The target is the bacterial leucine-responsive regulatory protein.

Target sequence: MRTLDETDLRILRAMQSDGALSVTEIAERAGISQSPCSRRIASLQNDGIIKGKRTMLDRRKLGFDTLVIVRIKLVSHEAENLEKFKQAVRKIPEIQIALLVLGDFDFYLRMIVEDIEHYQRLLQDQLVTLPGVREMQSSVILEVVKDTNALPI

Starting binder sequence: SHDKSYDIPFDAEGLQRAKANGDEASLAEFRQFAVILNLAAKFVMEMAKLGLTDEEFERRAREHAERMKREEGLTDAEAALMFDMEMKMWDAVQ

In silico complex, binder last:
């Protein structure tokens, strides 16, 4: 890993703001010429700082109208029980994020579903069978106030 | 900051027992609860787009309760539950 300079940060900011920018456009925003910009981008990719690009999809137009937060308390914190739970969670495509946290609950899950009736079917068919669950609390998200992947560089 | 949300009072342990025991009556009750909750959440999400006052929202929620009895066949009790959920959800999105 190399240390990032301000020019690298300008490149990264430009790329985060618009993934469709050409190398020429990125170079202009970074204040350098195209050739050194291209080399810096390649270096940032080789170092794994730039991990790739993803297409952004409109979830509502695709019928995924509902987000649910699930907070889970496990019966035991033994490593075997944690690993069983993690493996089960990884198999459920509706779980977009699963976080082991410190606090009143052990896991924080964010799920995407078509609607609450779909969530009920997942709860009945899959979530109540998750291994080692002591408590489960669900909240439907009524408004997403902010949701960004941008890093504050 | 925390997204605006509504805690779903699903009895996960009760659902697990109903499934394990093949208790179809209880499973049907859980499904009907999800229907009512879904109607309430959809209503509130649409109303939140309109910039309503609390009074305007409550009036529309009462009309919604009557409409769901006529159009979806909700009982008086189910419509009252839906209305209560809607009022609590509205508090959460304000």
């Amino acid at each position: 890993m190399r240390t990032l300079d301000e020019t690298d940060l300008r490149i990264l900011r430009a790329m985060q703001s618009d993934g469709a920018l050409s190398v020429t456009e990125i170079a202009e925003r970074a204040g350098i010429s195209q050739s050194p910009c291209s080399r810096r981008i390649a270096s940032l990719q080789n170092d794994g700082i730039i991990k790739g690009k993803r297409t952004m999809l409109d979830r509502r137009k695709l019928g995924f109208d509902t987000l649910v937060i699930v907070r889970i308390k496990l019966v035991s914190h033994e490593a075997e029980n944690l690993e069983k739970f993690k493996q089960a969670v990884r198999k459920i495509p509706e779980i977009q994020i699963a976080l082991l946290v410190l606090g009143d609950f052990d896991f924080y899950l964010r799920m995407i579903v078509e609607d609450i009736e779909h969530y009920q079917r997942l709860l009945q068919d899959q979530l109540v069978t998750l291994p080692g669950v002591r408590e489960m609390q669900s909240s439907v998200i009524l408004e997403v106030v902010k949701d960004t992947n941008a890093l504050p560089i | 900051s925390h997204d605006k949300s509504y805690d779903i009072p699903f009895d996960a342990e009760g659902l697990q027992r109903a499934k394990a025991n093949g208790d179809e009556a209880s499973l049907a009750e859980f499904r009907q609860f999800a229907v009512i909750l879904n109607l309430a959440a959809k209503f509130v999400m649409e109303m939140a787009k309109l910039g309503l006052t609390d009074e305007e929202f409550e009036r529309r929620a009462r009309e919604h309760a009557e409409r769901m009895k006529r159009e979806e066949g909700l009982t008086d009790a189910e419509a009252a539950l839906m209305f209560d959920m809607e009022m609590k959800m509205w508090d959460a999105v304000q």

The structures and their effects on binding are computational predictions that no experiment has tested.

The first mutant changed the binder's Leu15 to Tyr and scored below the starting design, which remained the parent, the best design so far and the basis for the next mutant. Leu15, in the first helix, had rested against Leu123, Gln124 and Val128 on a target helix. With tyrosine, the binder could not be placed reliably on the target. The large ring and its hydroxyl may have fitted poorly in a spot that suited a compact, nonpolar side chain.

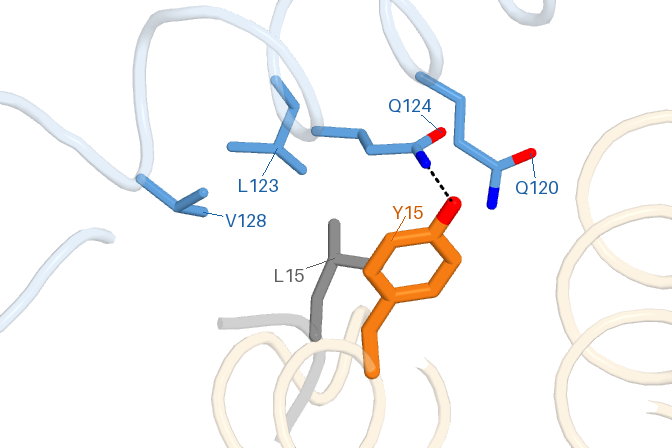
Binder Leu15 to Tyr, with the old side chain in gray, the new one in orange, and target Gln120, Leu123, Gln124 and Val128 in blue. Only one of the repeated predictions is pictured each time, with dashes for its possible hydrogen bonds; the text goes by what most predictions agree on, which may be fewer bonds.

Changing Ala92 to Met, in the binder's fourth helix, also gave weaker predicted binding. The alanine had only grazed the target's Leu142, and the mutant had no dependable bound model. A longer side chain can sometimes close such a gap, but there may have been too little room here for methionine.

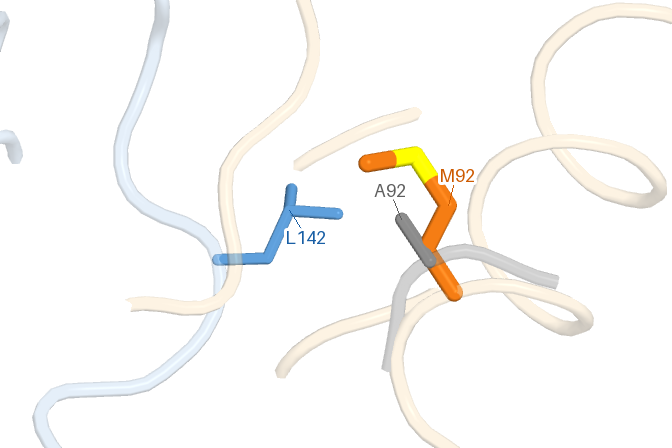
Binder Ala92 to Met beside target Leu142.

With Phe10 changed to Ser, the binder scored far below the parent. From the loop before the first helix, the phenylalanine ring had lain against the target's Tyr119 and Leu123. How the serine mutant would sit was uncertain, but its side chain was probably too short either to cover that hydrophobic surface or to reach a polar partner in its place.

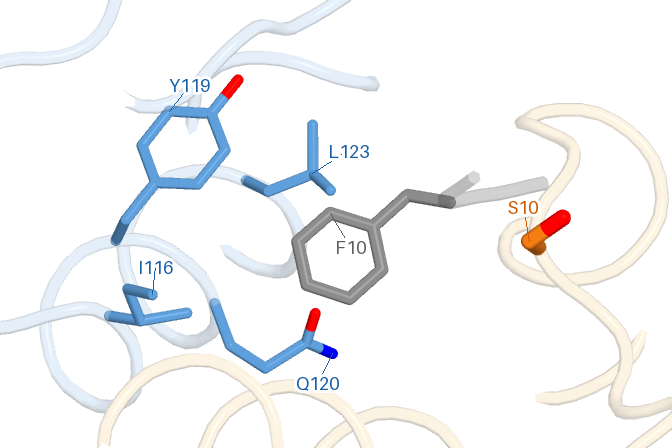
Binder Phe10 to Ser, overlaid on the parent's pose, with target Ile116, Tyr119, Gln120 and Leu123.

The substitution of Tyr6 to Val scored about level with the parent and was not kept. Position 6 lay in a short binder strand that paired with a target strand. Valine preserved the backbone hydrogen bond to the target's Val140 and the contact with Leu142, but lost the packing against Val140. Elsewhere, binder Ala34 picked up contacts with target Ile116 and Glu117, which may have offset that loss.

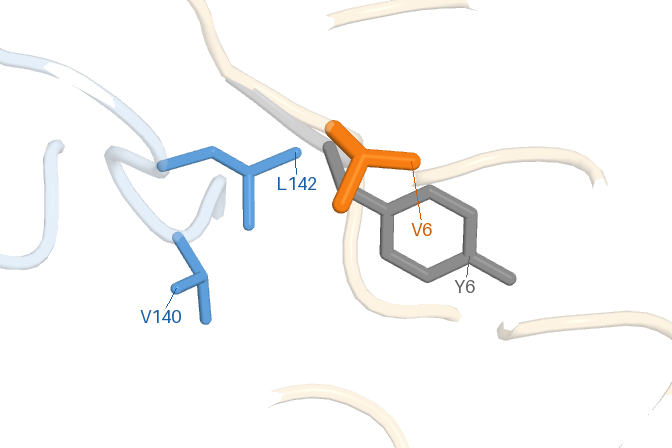
Binder Tyr6 to Val next to target Val140 and Leu142.

A mutant carrying Leu15 to Ser was predicted to bind far more weakly, and its position on the target was unresolved. Serine is small and polar, with little to offer the greasy side chains of the target's Leu123 and Val128. Together with the tyrosine result, this suggested that both size and hydrophobic character mattered at this position.

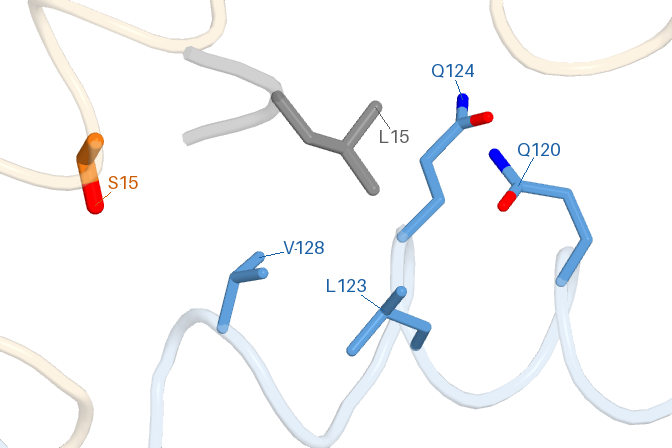
Binder Leu15 to Ser, overlaid on the parent's pose, with target Gln120, Leu123, Gln124 and Val128.

Near the end of the binder's fourth helix, Val93 to Gly scored below the parent. Valine had sat against the target's Leu142, and the glycine mutant gave no clear picture of the complex. Glycine has no side chain to make that contact and tends to loosen helices, either of which could account for the decline.

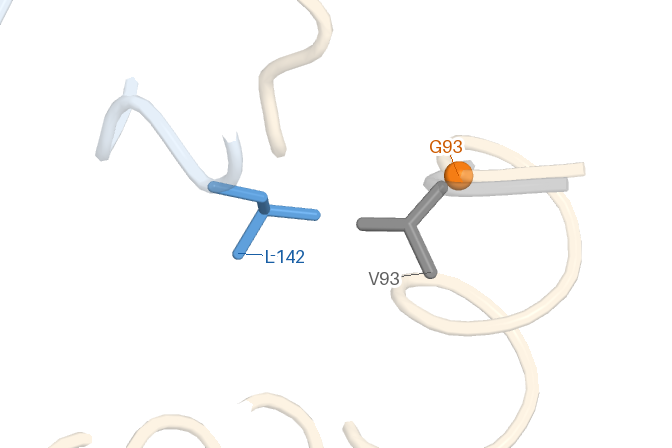
Binder Val93 to Gly beside target Leu142.

In the binder's second helix, Val35 to Tyr made little difference to predicted binding, and the parent kept its valine. Both side chains leaned on the target's Glu117, and the larger ring found no additional partner. The position seemed to have room for extra bulk without any way to profit from it.

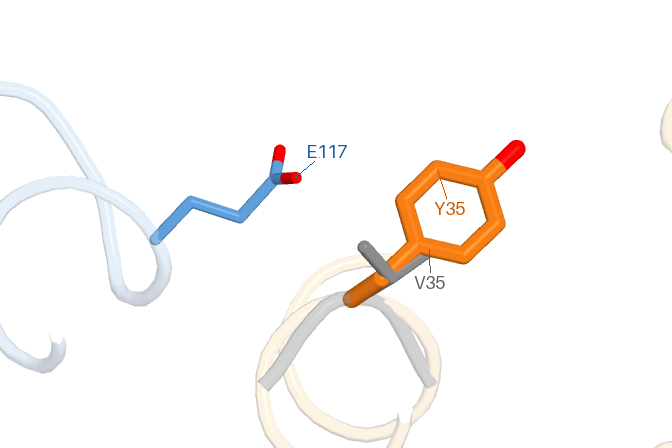
Binder Val35 to Tyr beside target Glu117.

Changing the binder's Leu15 to Arg produced a mutant that scored far below the parent. No trustworthy bound arrangement emerged to show what replaced leucine's contacts with target Leu123, Gln124 and Val128. Burying a charge is costly unless an opposite charge or several hydrogen bonds compensate, and this largely nonpolar patch probably could not supply them.

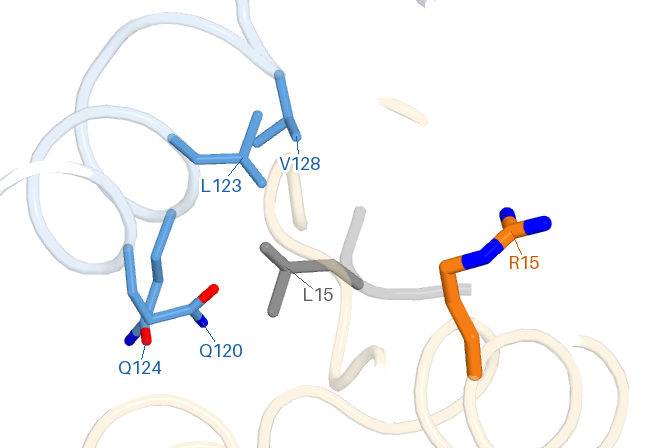
Binder Leu15 to Arg, superimposed on the parent's pose, with target Gln120, Leu123, Gln124 and Val128.

The next mutant combined Ser5 to Ala with Leu15 to Lys and was predicted to bind far more weakly. Ser5, in the binder's strand, had only skimmed the target from Ser139 to Leu142, whereas Leu15 had been well seated on the target helix. The mutant could not be placed with confidence. By analogy with arginine, the charged lysine was the likelier cause, although neither substitution was tested alone.

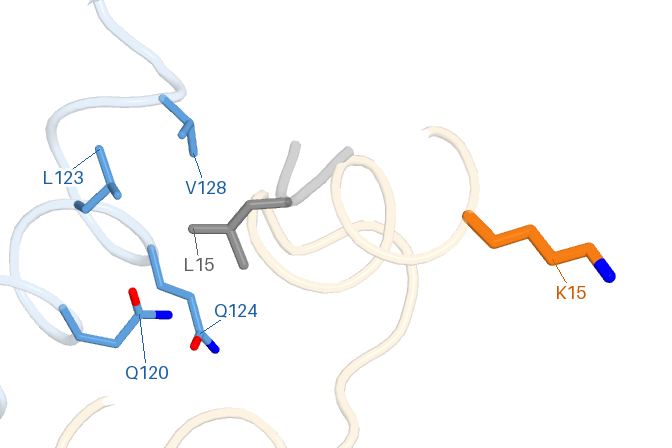
Binder Leu15 to Lys, superimposed on the parent's pose, with target Gln120, Leu123, Gln124 and Val128.

Phe10 to Tyr scored above the parent and was carried forward. The ring stayed against the target's Leu123 and no longer packed against Tyr119, while the residue gained a hydrogen bond to the target's Gln120. Tyrosine differs from phenylalanine only by a hydroxyl, so the benefit plausibly came from reaching a polar partner while still covering some of the hydrophobic surface.

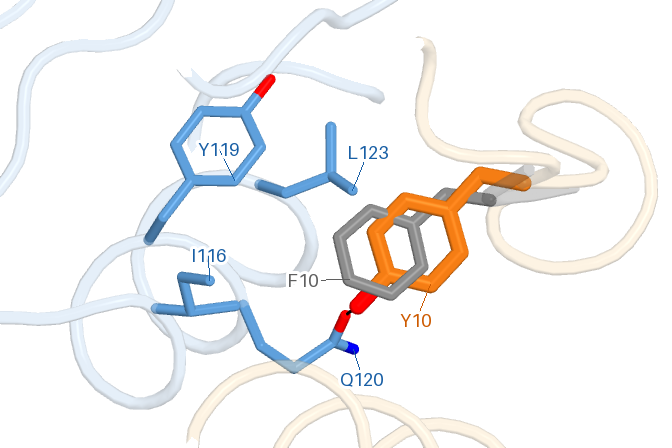
Binder Phe10 to Tyr among target Ile116, Tyr119, Gln120 and Leu123.

On that new parent, Ala12 to Phe was predicted to bind far more tightly, and it too was kept. The alanine, in the binder's first helix, had scarcely reached the target's Val128 and Met136. Phenylalanine settled against both, as well as Val133 and Glu135, and filling this mostly hydrophobic space was the likely source of the gain.

Nearby contacts shifted too. Binder Lys19 exchanged a hydrogen bond to the backbone of target Asp125 for a salt bridge with that residue and came to rest on Val128, while binder Gln16 lost its hydrogen bond to the Val128 backbone.

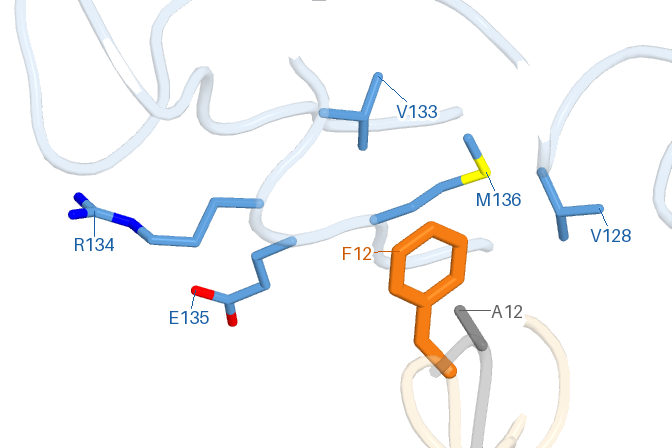
Binder Ala12 to Phe with target Val128, Val133, Arg134, Glu135 and Met136.

Pairing Leu37 to Ile with Ala92 to Tyr gave a mutant that scored below the parent, so neither was retained. In the binder's second helix, isoleucine met the target's Ile116 as leucine had. Tyr92 made fuller contact with target Leu142 than alanine did, and binder Tyr10 added a contact with target Tyr119. These contacts did not explain the decline. Isoleucine's weaker preference for helices or the bulk at position 92 could have contributed.

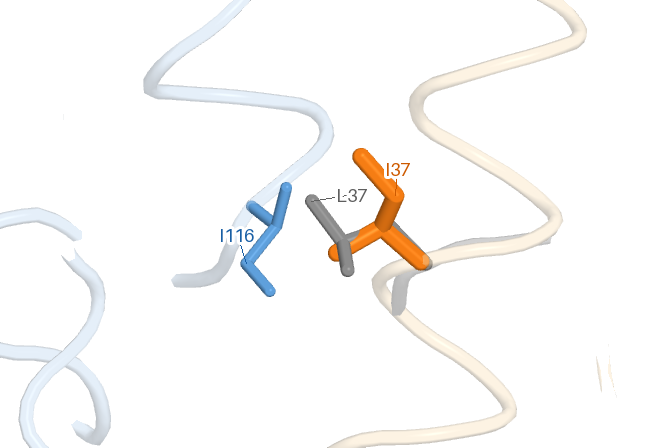
Binder Leu37 to Ile beside target Ile116.

Leu15 to Ser was then tried in the parent carrying Tyr10 and Phe12, where it was predicted to bind more weakly and was set aside. This time the binder stayed in place, with serine only brushing the target's Leu123 and Val128. Binder Leu27 and Arg31 formed hydrogen bonds to target Gln124, while Lys19 lost its packing there. The penalty was smaller than before, perhaps because Tyr10 and Phe12 helped hold this region against the target.

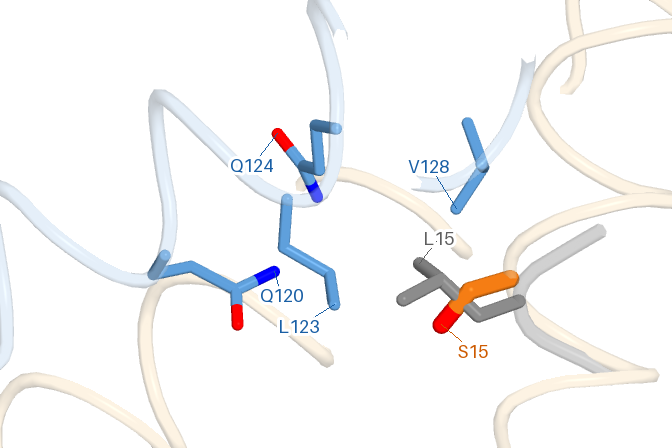
Binder Leu15 to Ser with target Gln120, Leu123, Gln124 and Val128.

Ala41 to Gln, in the binder's second helix, left predicted binding essentially unchanged, and the parent stayed as it was. Glutamine reached the target's Ile116, which alanine had hardly touched. Binder Tyr10 also gained a contact with target Tyr119, while binder Lys19 stopped packing against target Gln124. A polar side chain may simply have had little to gain from lying on an isoleucine.

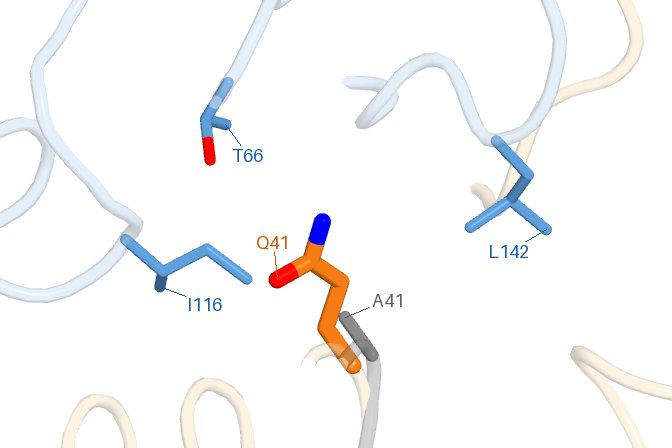
Binder Ala41 to Gln with target Thr66, Ile116 and Leu142.

Back in the binder's strand, Tyr6 to Leu scored far below the parent. Like tyrosine in this parent, leucine made a backbone hydrogen bond with the target's Val140 and packed against Leu142. Binder Ile8 even gained a contact with target Tyr119, and binder Asn38 a hydrogen bond to target Glu117, so the contacts left the drop unexplained. Tyrosine and valine both favor strands more than leucine does, which might be relevant, though valine was tested in an earlier parent.

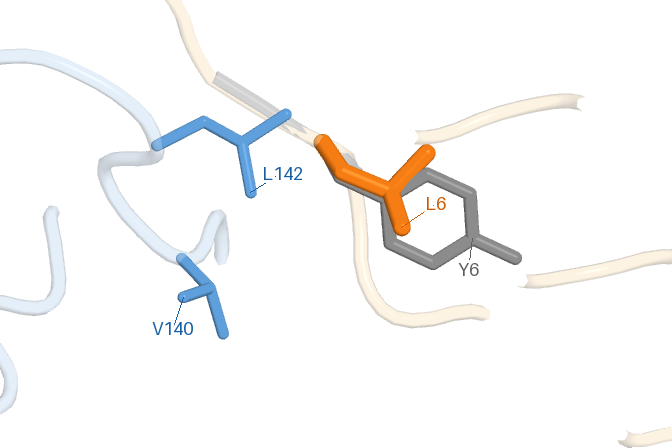
Binder Tyr6 to Leu next to target Val140 and Leu142.

A mutant with both Asp3 to Pro and Ile8 to Arg was predicted to bind far more weakly. These residues flanked the binder's strand. Asp3 had touched the target's Ile141 and hydrogen bonded to the backbone of Val145, while Ile8 had paired its backbone with target Ser138 and packed against Ser138 and Val140. The mutant yielded no reliable complex. Proline's rigidity, a charge beside Val140, or both may have unsettled the strand pairing.

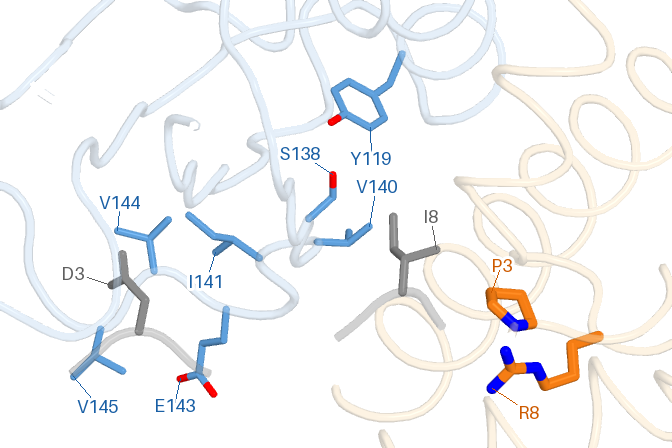
Binder Asp3 to Pro and Ile8 to Arg, overlaid on the parent's pose, with target residues including Ser138, Val140, Ile141 and Val145.

Tyr10 to Gln together with Val93 to Leu scored above the parent, and both substitutions were carried forward. Gln10 kept the hydrogen bond to the target's Gln120 but gave up the ring's packing against Gln120 and Leu123. Leu93 lay against target Leu142, as valine had, and binder Lys19 and Leu27 lost their packing with target Gln124. Leucine may have fitted more snugly or suited the helix better, and the hydrogen bond may have sufficed at position 10, but the credit could not be divided.

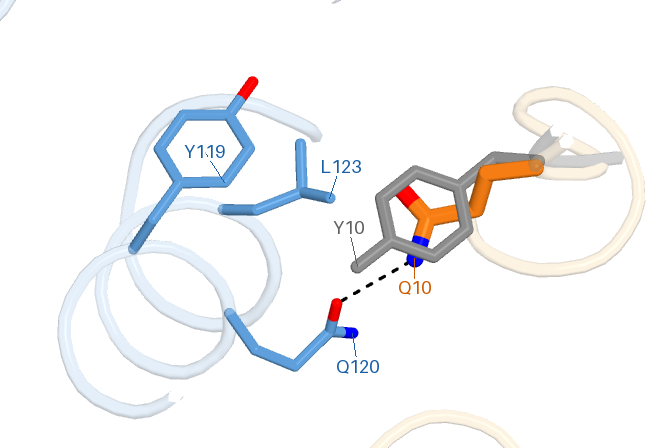
Binder Tyr10 to Gln with target Tyr119, Gln120 and Leu123.

Changing Lys4 to His and Asp7 to Pro, both in the binder's strand, left the mutant scoring far below the parent. His4 preserved the backbone pairing with target Leu142 and Glu143, and added a hydrogen bond to Glu143 and a contact with Val145. Pro7 lost aspartate's salt bridge to target Arg71 and its hydrogen bond to Ser139. New packing by binder Ile8 and Gln10 did not rescue the design. Since proline also tends to disrupt strands, it was the more probable cause, though it was not tested alone.

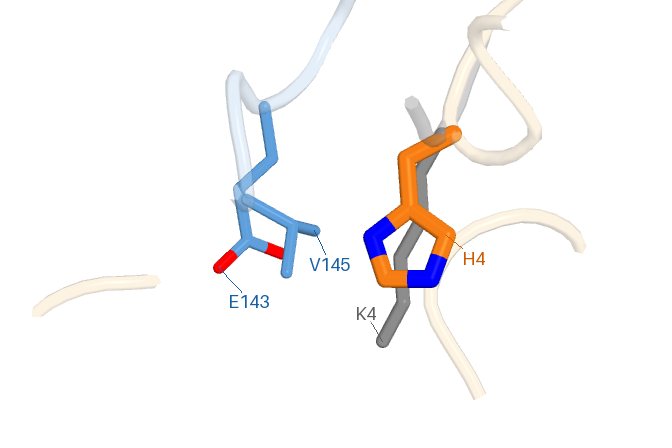
Binder Lys4 to His beside target Glu143 and Val145.

The best design overall differed from the start by Phe10 to Gln, Ala12 to Phe and Val93 to Leu. It scored far above the starting design, and its interface was modeled with confidence.

Final binder sequence: SHDKSYDIPQDFEGLQRAKANGDEASLAEFRQFAVILNLAAKFVMEMAKLGLTDEEFERRAREHAERMKREEGLTDAEAALMFDMEMKMWDALQ

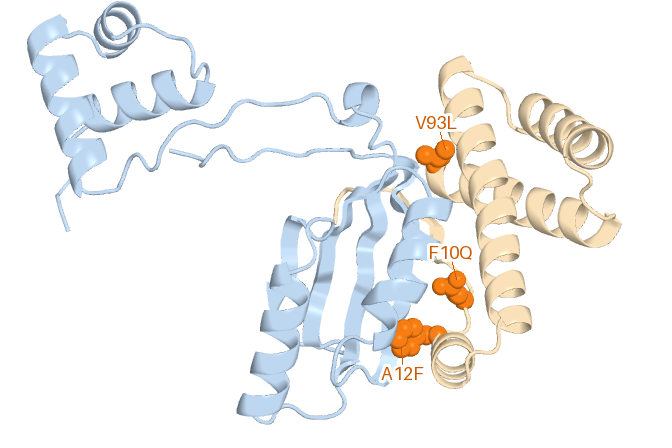
The final complex, with the target in pale blue, the binder in pale orange, and side chains that differ from the start as orange spheres.

Taken together, the predictions favored a binder that covered the hydrophobic surface around the target's Leu123, Val128, Val133 and Met136. Phenylalanine at binder position 12 gave the largest gain, and leucine at position 15 outscored every aromatic, small or charged replacement tried. Position 10 did best with a side chain able to hydrogen bond to target Gln120, and poorly with serine.

They also favored a binder strand paired along the target from Ser138 to Glu143, with Lys4 and Ile8 at its ends, tyrosine at position 6, and Asp7 facing target Arg71 and Ser139. In the best model, binder Leu37 and Asn38 held the target's Ile116, while the nonpolar side chains of Met45, Met89 and Leu93 gathered around the target's Leu142. The predictions argued against leucine at position 6, glycine at 93 and bulky residues at 92 and, less directly, against proline in or beside the strand and arginine at position 8.